The site on this YceI family protein poses a problem of mixed chemistry: nonpolar side chains lie among charged and hydrogen-bonding groups, spread over strands, loops and helical segments. The candidate partner for this surface is a helical minibinder of 72 residues. All structures and effects on binding described here are computed, not measured.

Target sequence: MSTIPAGTYAIDTAHSDVAFTIRHAGIAKVRGRFTEFDGTLNVADALADSGVQVTIAASSVDTGNDQRDAHLKSSDFFSVESNPTWSFVSKAASGSDSEFTLDGELTINGVTKPIALDVEFNGAATDAFGAERVGFSATGELTRADFGITWNAPLEAGGFLLGDKVKLLLEVSAVKQA

Starting binder sequence: DPMDEALARGMDLHLARVIAEQDRILAAIDATSSRARRAELRALKQRRWDEGYNVMMKFYYAIKARAEARAQ

Computed backbone of the complex, before any changes:
Amino acid sequence: MSTIPAGTYAIDTAHSDVAFTIRHAGIAKVRGRFTEFDGTLNVADALADSGVQVTIAASSVDTGNDQRDAHLKSSDFFSVESNPTWSFVSKAASGSDSEFTLDGELTINGVTKPIALDVEFNGAATDAFGAERVGFSATGELTRADFGITWNAPLEAGGFLLGDKVKLLLEVSAVKQA
Amino acid sequence: DPMDEALARGMDLHLARVIAEQDRILAAIDATSSRARRAELRALKQRRWDEGYNVMMKFYYAIKARAEARAQ
């Protein structure tokens, strides 16, 4: 059983990935990521006393398509001028150090909703520069309408262009602070 | 408004064509055993979806611009 080393860690943006997927028309999977985010992990001796706080720059969305990214930043979706920063604040962690559920509050588009993340601790290591690191993989799911993001387009064959569910795919590398 | 209906119908028809092409590319991926060729087909699928999305947005913005002009 792996134990998460106690300490305060800063998320390493360069070695972390905050990504999502959504279905278009039921047949296309569109992947996006956010390239600007910041966060702190406070790992206590007991998992239940540990926590994480993250902020994400909504304007940093990148789906590899400039027109789609511009549309996502508009009032049809993120309204990034009105809601520039998204946040996640954990409230509870339960399970083992190696596999646990992280419950928290996610704020998107000015709306705060609970979300549960399924987290795997990937291990701890000392990097080539002597920095202590921890790694995590996490997944989650949200319904975009819960956050007021309801834009869609009806299809002639029936149904809608965008799926309701958004899958979160998170890879976190964090560096222990002194 | 007849112009708004024509734009919406054009957008619907365009999306139907894009979706049919996506289905054909998926079938080609399923029929291919070569890992390299499947990777090429997946890249093609993504590129064609993005191109189709960009054209759909032209229809969407044309409809939106007309609605905004009526609100003045």
């Amino acid at each position: 059983m792996s134990t998460i080393p106690a300490g305060t860690y800063a998320i390493d943006t360069a070695h972390s990935d905050v990504a999502f997927t959504i279905r278009h028309a039921g047949i296309a999977k569109v992947r996006g990521r956010f390239t600007e985010f910041d966060g702190t992990l406070n790992v206590a001796d007991a998992l239940a006393d540990s926590g994480v706080q993250v902020t994400i720059a909504a304007s940093s969305v990148d789906t590899g398509n400039d027109q789609r990214d511009a549309h996502l930043k508009s009032s049809d979706f993120f309204s990034v001028e009105s809601n520039p920063t998204w946040s996640f604040v954990s409230k509870a962690a339960s399970g083992s150090d190696s596999e646990f559920t992280l419950d928290g509050e996610l704020t998107i588009n000015g709306v705060t909703k609970p979300i549960a993340l399924d987290v795997e601790f990937n291990g701890a290591a000392t990097d080539a520069f002597g920095a202590e690191r921890v790694g995590f993989s996490a997944t989650g799911e949200l319904t975009r309408a819960d956050f007021g993001i309801t834009w869609n387009a009806p299809l002639e064959a029936g149904g809608f262009l965008l799926g309701d569910k958004v899958k979160l795919l998170l890879e976190v590398s964090a560096v222990k602070q002194a | 408004d007849p112009m708004d209906e024509a734009l919406a119908r054009g957008m619907d028809l365009h999306l139907a064509r894009v979706i049919a092409e996506q289905d054909r590319i998926l079938a080609a991926i399923d029929a291919t055993s070569s890992r390299a060729r499947r990777a090429e087909l997946r890249a093609l699928k993504q590129r064609r979806w993005d191109e189709g999305y960009n054209v759909m947005m032209k229809f969407y913005y044309a409809i939106k611009a007309r609605a905004e002009a009526r609100a003045q």

The starting design has no reliably predicted position on the target. The first variant makes the swap Asn54→Asp in the binder's second helix and comes out behind in the prediction. A neutral amide becomes a carboxylate of similar size, but neither design is placed firmly enough for contacts to explain the result.

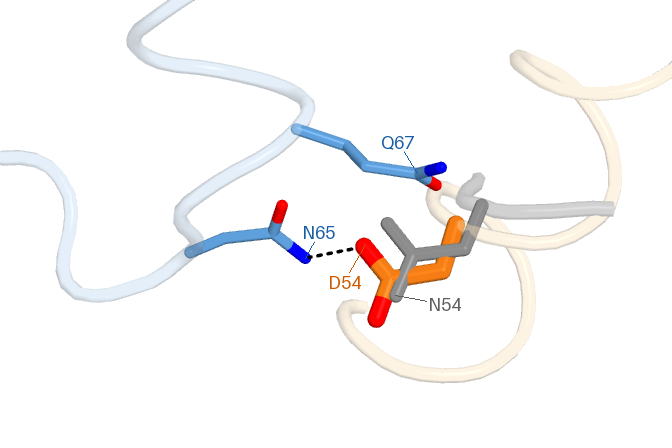
Asn54→Asp with target Asn65 and Gln67, showing the old side chain in gray, the new one in orange and target residues in blue. Throughout, dashed lines are the polar contacts of just the one model drawn; the text goes by what most predictions agree on, which may be fewer bonds.

Leu13→Lys/Asn54→Glu, also made on the starting design, is predicted to be deleterious. It adds a positive charge to the first helix and a negative one to the second. The complex remains uncertain, and the effects of the two swaps cannot be separated.

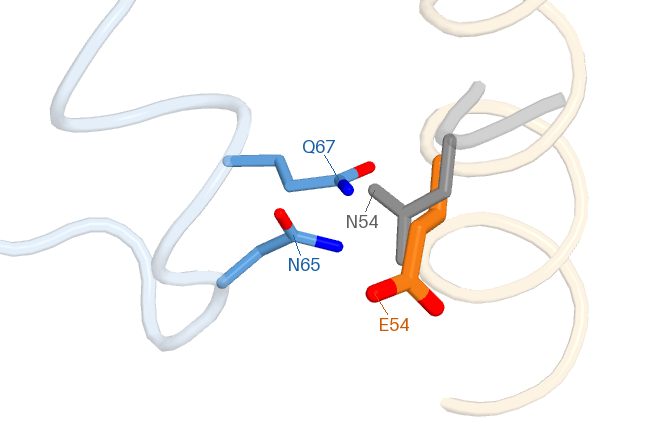
Asn54→Glu with target Asn65 and Gln67.

With Tyr53→Leu in the second helix, the variant falls behind the start in the prediction. Leucine keeps hydrophobic character but gives up the aromatic ring and hydroxyl. There are no dependable contacts to interpret, and the starting design stays in place.

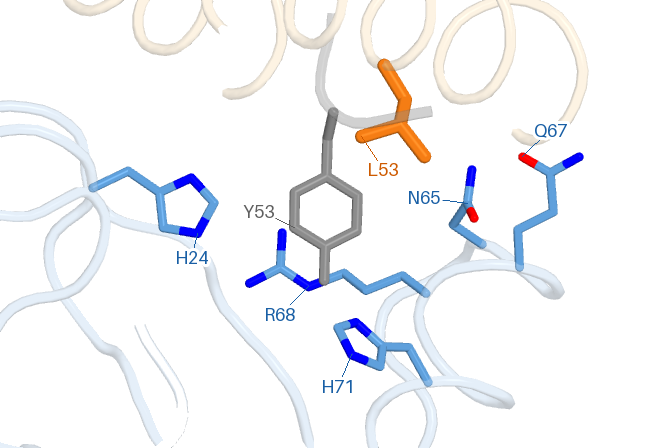
Tyr53→Leu with target His24, Asn65, Gln67, Arg68 and His71.

Asp12→Arg, in the first helix, comes out far ahead in the prediction. The binder now takes a defined position, with Arg12 lying against target Pro154 and Glu156 and forming a salt bridge to the latter. A likely reason for the gain is that a long, positive side chain complements a carboxylate that aspartate would repel. This variant becomes the best design so far.

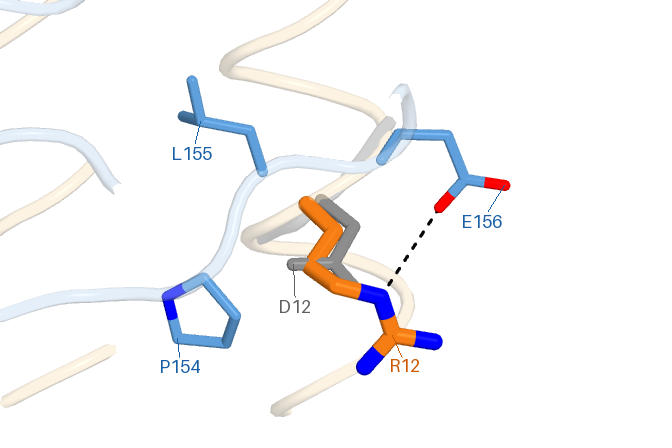
Asp12→Arg with target Pro154, Leu155 and Glu156.

On that background, Asn54→Met is predicted to be deleterious. Binder Asn54 hydrogen-bonds to target Asn65 and rests against Gln67, whereas methionine keeps only the Gln67 contact. Together with the earlier aspartate result, this suggests that the position favors a neutral amide. Asn54 is retained.

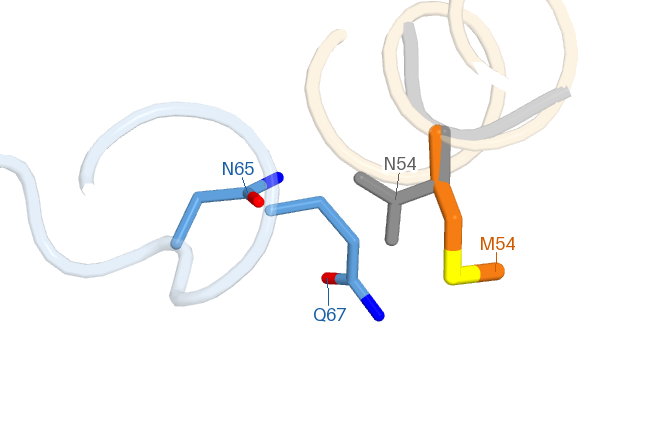
Asn54→Met with target Asn65 and Gln67.

The prediction puts Arg12→Asp/Gln22→Asn far behind, and the binder loses its defined position. Before these swaps, Arg12 pairs with target Glu156, while Gln22, further along the first helix, touches target Ile27. Undoing the salt bridge is the probable cause, although shortening residue 22 may contribute.

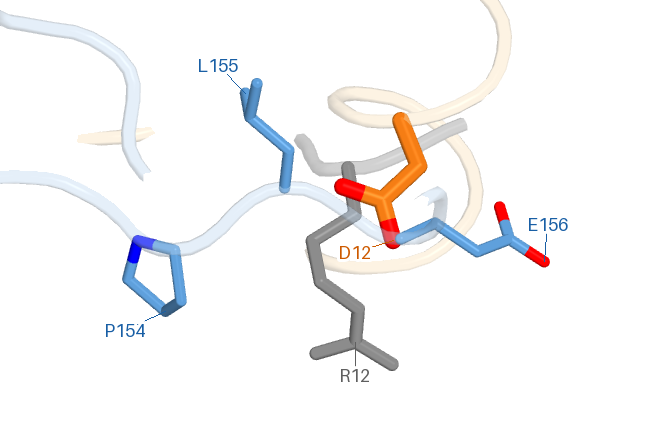
Arg12→Asp with target Pro154, Leu155 and Glu156.

Tyr53→Ser is predicted to be strongly deleterious. In the best design so far, the tyrosine sits against target His24 and Arg68; with serine, no reliable complex emerges. A broad aromatic face suits the flat imidazole and guanidinium groups of those residues, which may also explain why leucine is a poor substitute.

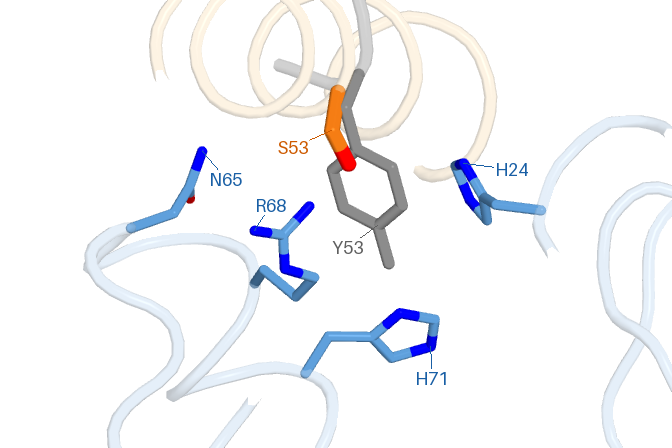
Tyr53→Ser with target His24, Asn65, Arg68 and His71.

Asp23→Glu/Thr32→Ser comes out ahead in the prediction. In the first helix, Asp23 only grazes target Ile27, while glutamate, one methylene longer, settles against it. Binder residue 32 lies in a loop and has no persistent target contact in either form. Elsewhere, binder Leu15 gains contact with target Leu155, and target Ile27 picks up binder Leu26 while losing Ile19. The longer reach of Glu23 is a plausible explanation, but neither swap is tested alone. Both are carried forward.

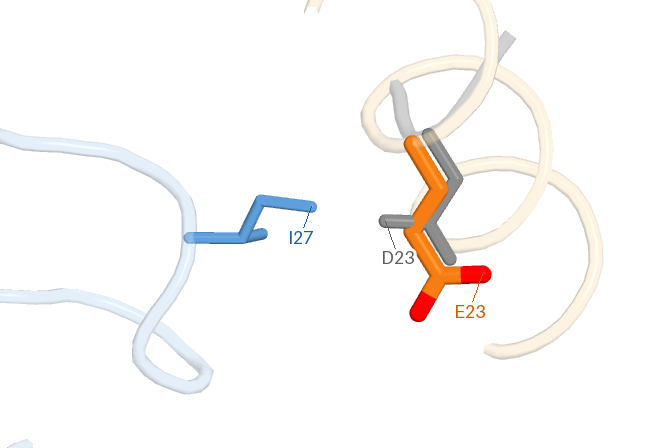
Asp23→Glu with target Ile27.

Arg12→Val/Tyr53→Asp lands far behind this new design in the prediction, with no settled placement on the target. Valine cannot form the salt bridge to target Glu156. Aspartate removes the ring that meets target His24 and Arg68, and replaces a residue that here also hydrogen-bonds to His71. Either loss could account for much of the drop.

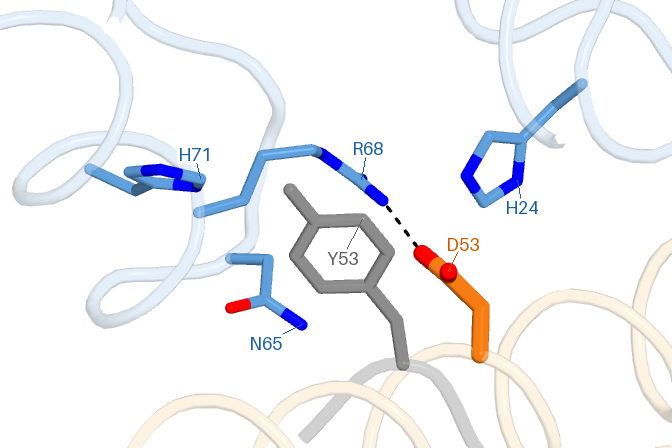
Tyr53→Asp with target His24, Asn65, Arg68 and His71.

Lys64→Arg, in the second helix, is predicted to be neutral. The lysine only brushes target Ser75 and Asp76, whereas arginine forms a salt bridge with Asp76. Binder Arg12 also gains contact with target Leu155. The contacts do not explain why these additions bring no advantage, and Lys64 stays.

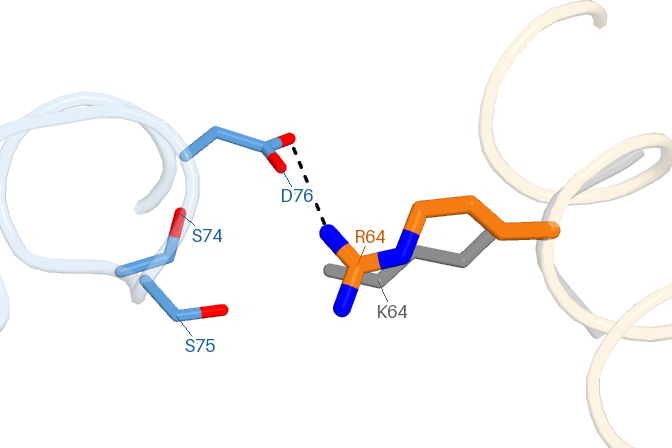
Lys64→Arg with target Ser74, Ser75 and Asp76.

Leu13→Arg comes out level with the best design so far in the prediction. Leucine lies against target Glu156, but arginine hardly reaches it despite their opposite charges, and binder Leu26 loses contact with target Ile27. A positive charge near this glutamate apparently is not enough without the geometry to pair with it. The swap is not kept.

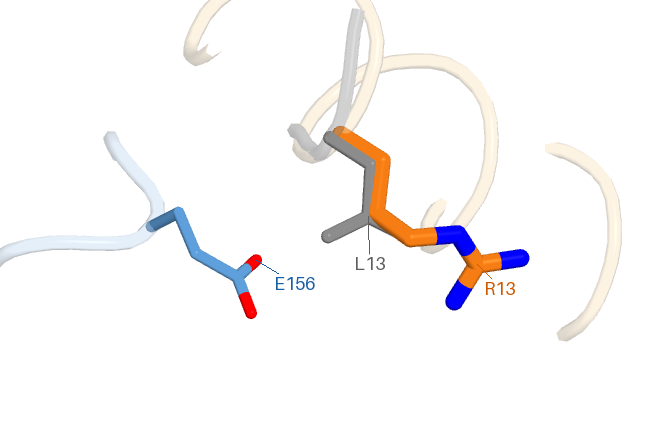
Leu13→Arg with target Glu156.

Arg12→Asp/Tyr61→Asn is predicted to be deleterious. The binder remains placed this time, but Asp12 has no salt bridge and only skims target Pro154 and Glu156. In the second helix, Tyr61 has faint contacts with target Gln67 and His71, of which asparagine keeps the first. Binder Leu13, Leu15 and Tyr60 lose their packing against target Glu156, Leu155 and Asp76, respectively, while binder Met57 gains Gln67. The charge reversal probably matters most, though a cost from Asn61 cannot be excluded.

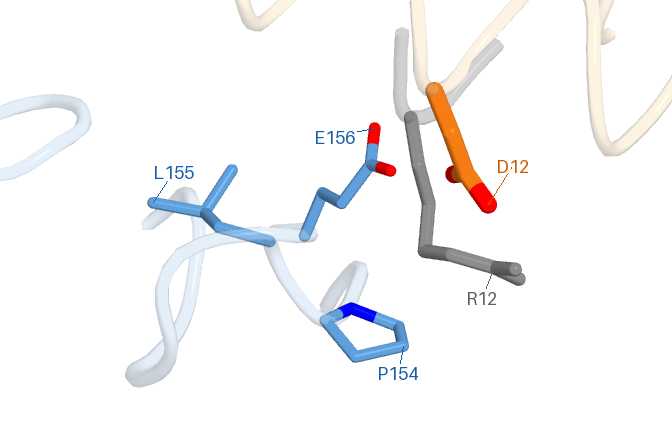
Arg12→Asp with target Pro154, Leu155 and Glu156.

Met57→Leu, in the second helix, is predicted to be beneficial. Methionine rests on target His71, while leucine meets both His71 and Gln67. Binder Arg12 adds a contact with target Leu155 and binder Met56 one with Trp151, although binder Leu26 leaves Ile27. The branched, less flexible leucine may fit this helical patch more snugly. It joins Arg12, Glu23 and Ser32 in the best design so far.

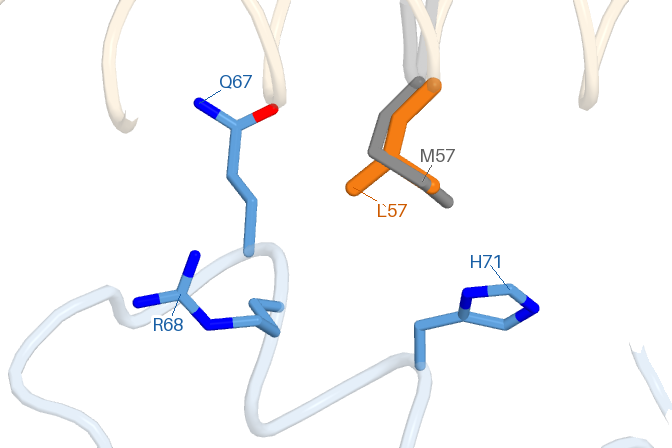
Met57→Leu with target Gln67, Arg68 and His71.

With Asn54→Gly/Met56→Gln, the variant comes out far behind in the prediction. Glycine loses the side-chain hydrogen bond to target Asn65 and most of the contact with Gln67, and it may also loosen the helix. Binder residue 56 leaves target Trp151, instead touching Phe160 and hydrogen-bonding to the Gly159 backbone. A backbone hydrogen bond also appears between binder Asp50 and target Asn65. These new interactions apparently do not make up for the losses, and the share of each swap is unknown.

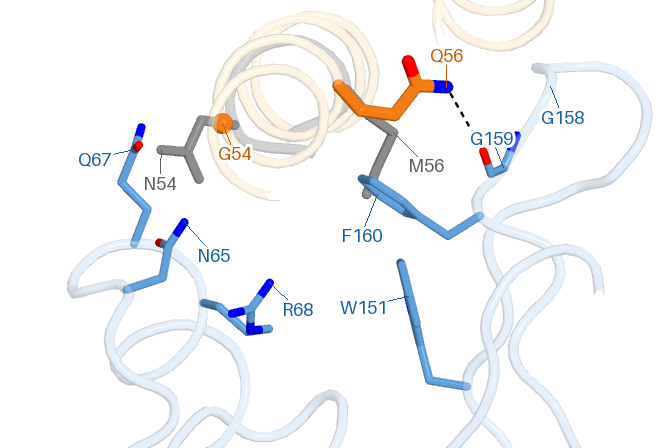
Asn54→Gly/Met56→Gln with target residues including Asn65, Gln67, Trp151, Gly159 and Phe160.

Leu57→Arg is predicted to be strongly deleterious. Arginine still lies against target Gln67 and His71 and adds a hydrogen bond to Gln67. Binder Tyr53 gains one to His71, while binder Arg12 loses target Leu155. These contacts alone do not explain so large a drop. One possibility is the cost of partly burying a charge where the nonpolar methionine and leucine both fit.

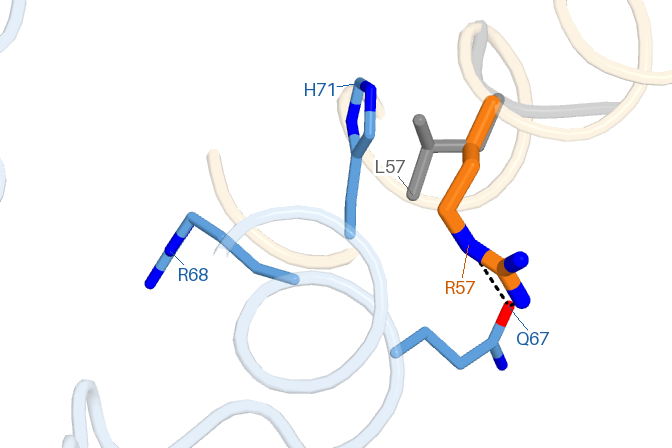
Leu57→Arg with target Gln67, Arg68 and His71.

The best design overall carries Asp12→Arg/Asp23→Glu/Thr32→Ser/Met57→Leu. It comes out far ahead of the start in the prediction, and its interface is modelled with confidence.

Final binder sequence: DPMDEALARGMRLHLARVIAEQERILAAIDASSSRARRAELRALKQRRWDEGYNVMLKFYYAIKARAEARAQ

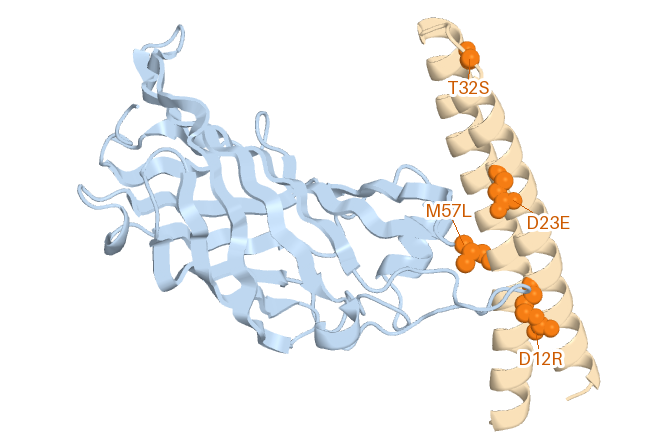
The whole final complex, with the target in pale blue, the binder in pale orange and side chains that differ from the start as orange spheres.

On the binder's first helix, the predictions favor arginine at position 12, where it lies along target Pro154 and Leu155 and pairs with Glu156. Nonpolar Leu15 and Ile19 also cover target Leu155, while Ile19, Gln22 and Glu23 gather around target Ile27. The support for Glu23 comes only in combination with Ser32.

On the second helix, they favor an aromatic tyrosine at 53 against target His24 and Arg68, a neutral amide at 54 for Asn65, and a compact nonpolar leucine at 57 against Gln67 and His71. Other modelled contacts are not tested individually: binder Lys45 hydrogen-bonds to the target Ile27 backbone and Trp49 to His24, binder Asp50 pairs with target Arg68, and binder Met56 and Tyr60 meet target Trp151. Target Asp76 hydrogen-bonds to Tyr60 and, in the final model, pairs with Lys64, a position where lysine and arginine fare alike.

The predictions disfavor aspartate at 12, loss of the ring at 53, acidic or nonpolar replacements at 54, and arginine at 57. An extra hydrogen bond or salt bridge does not by itself improve predicted binding.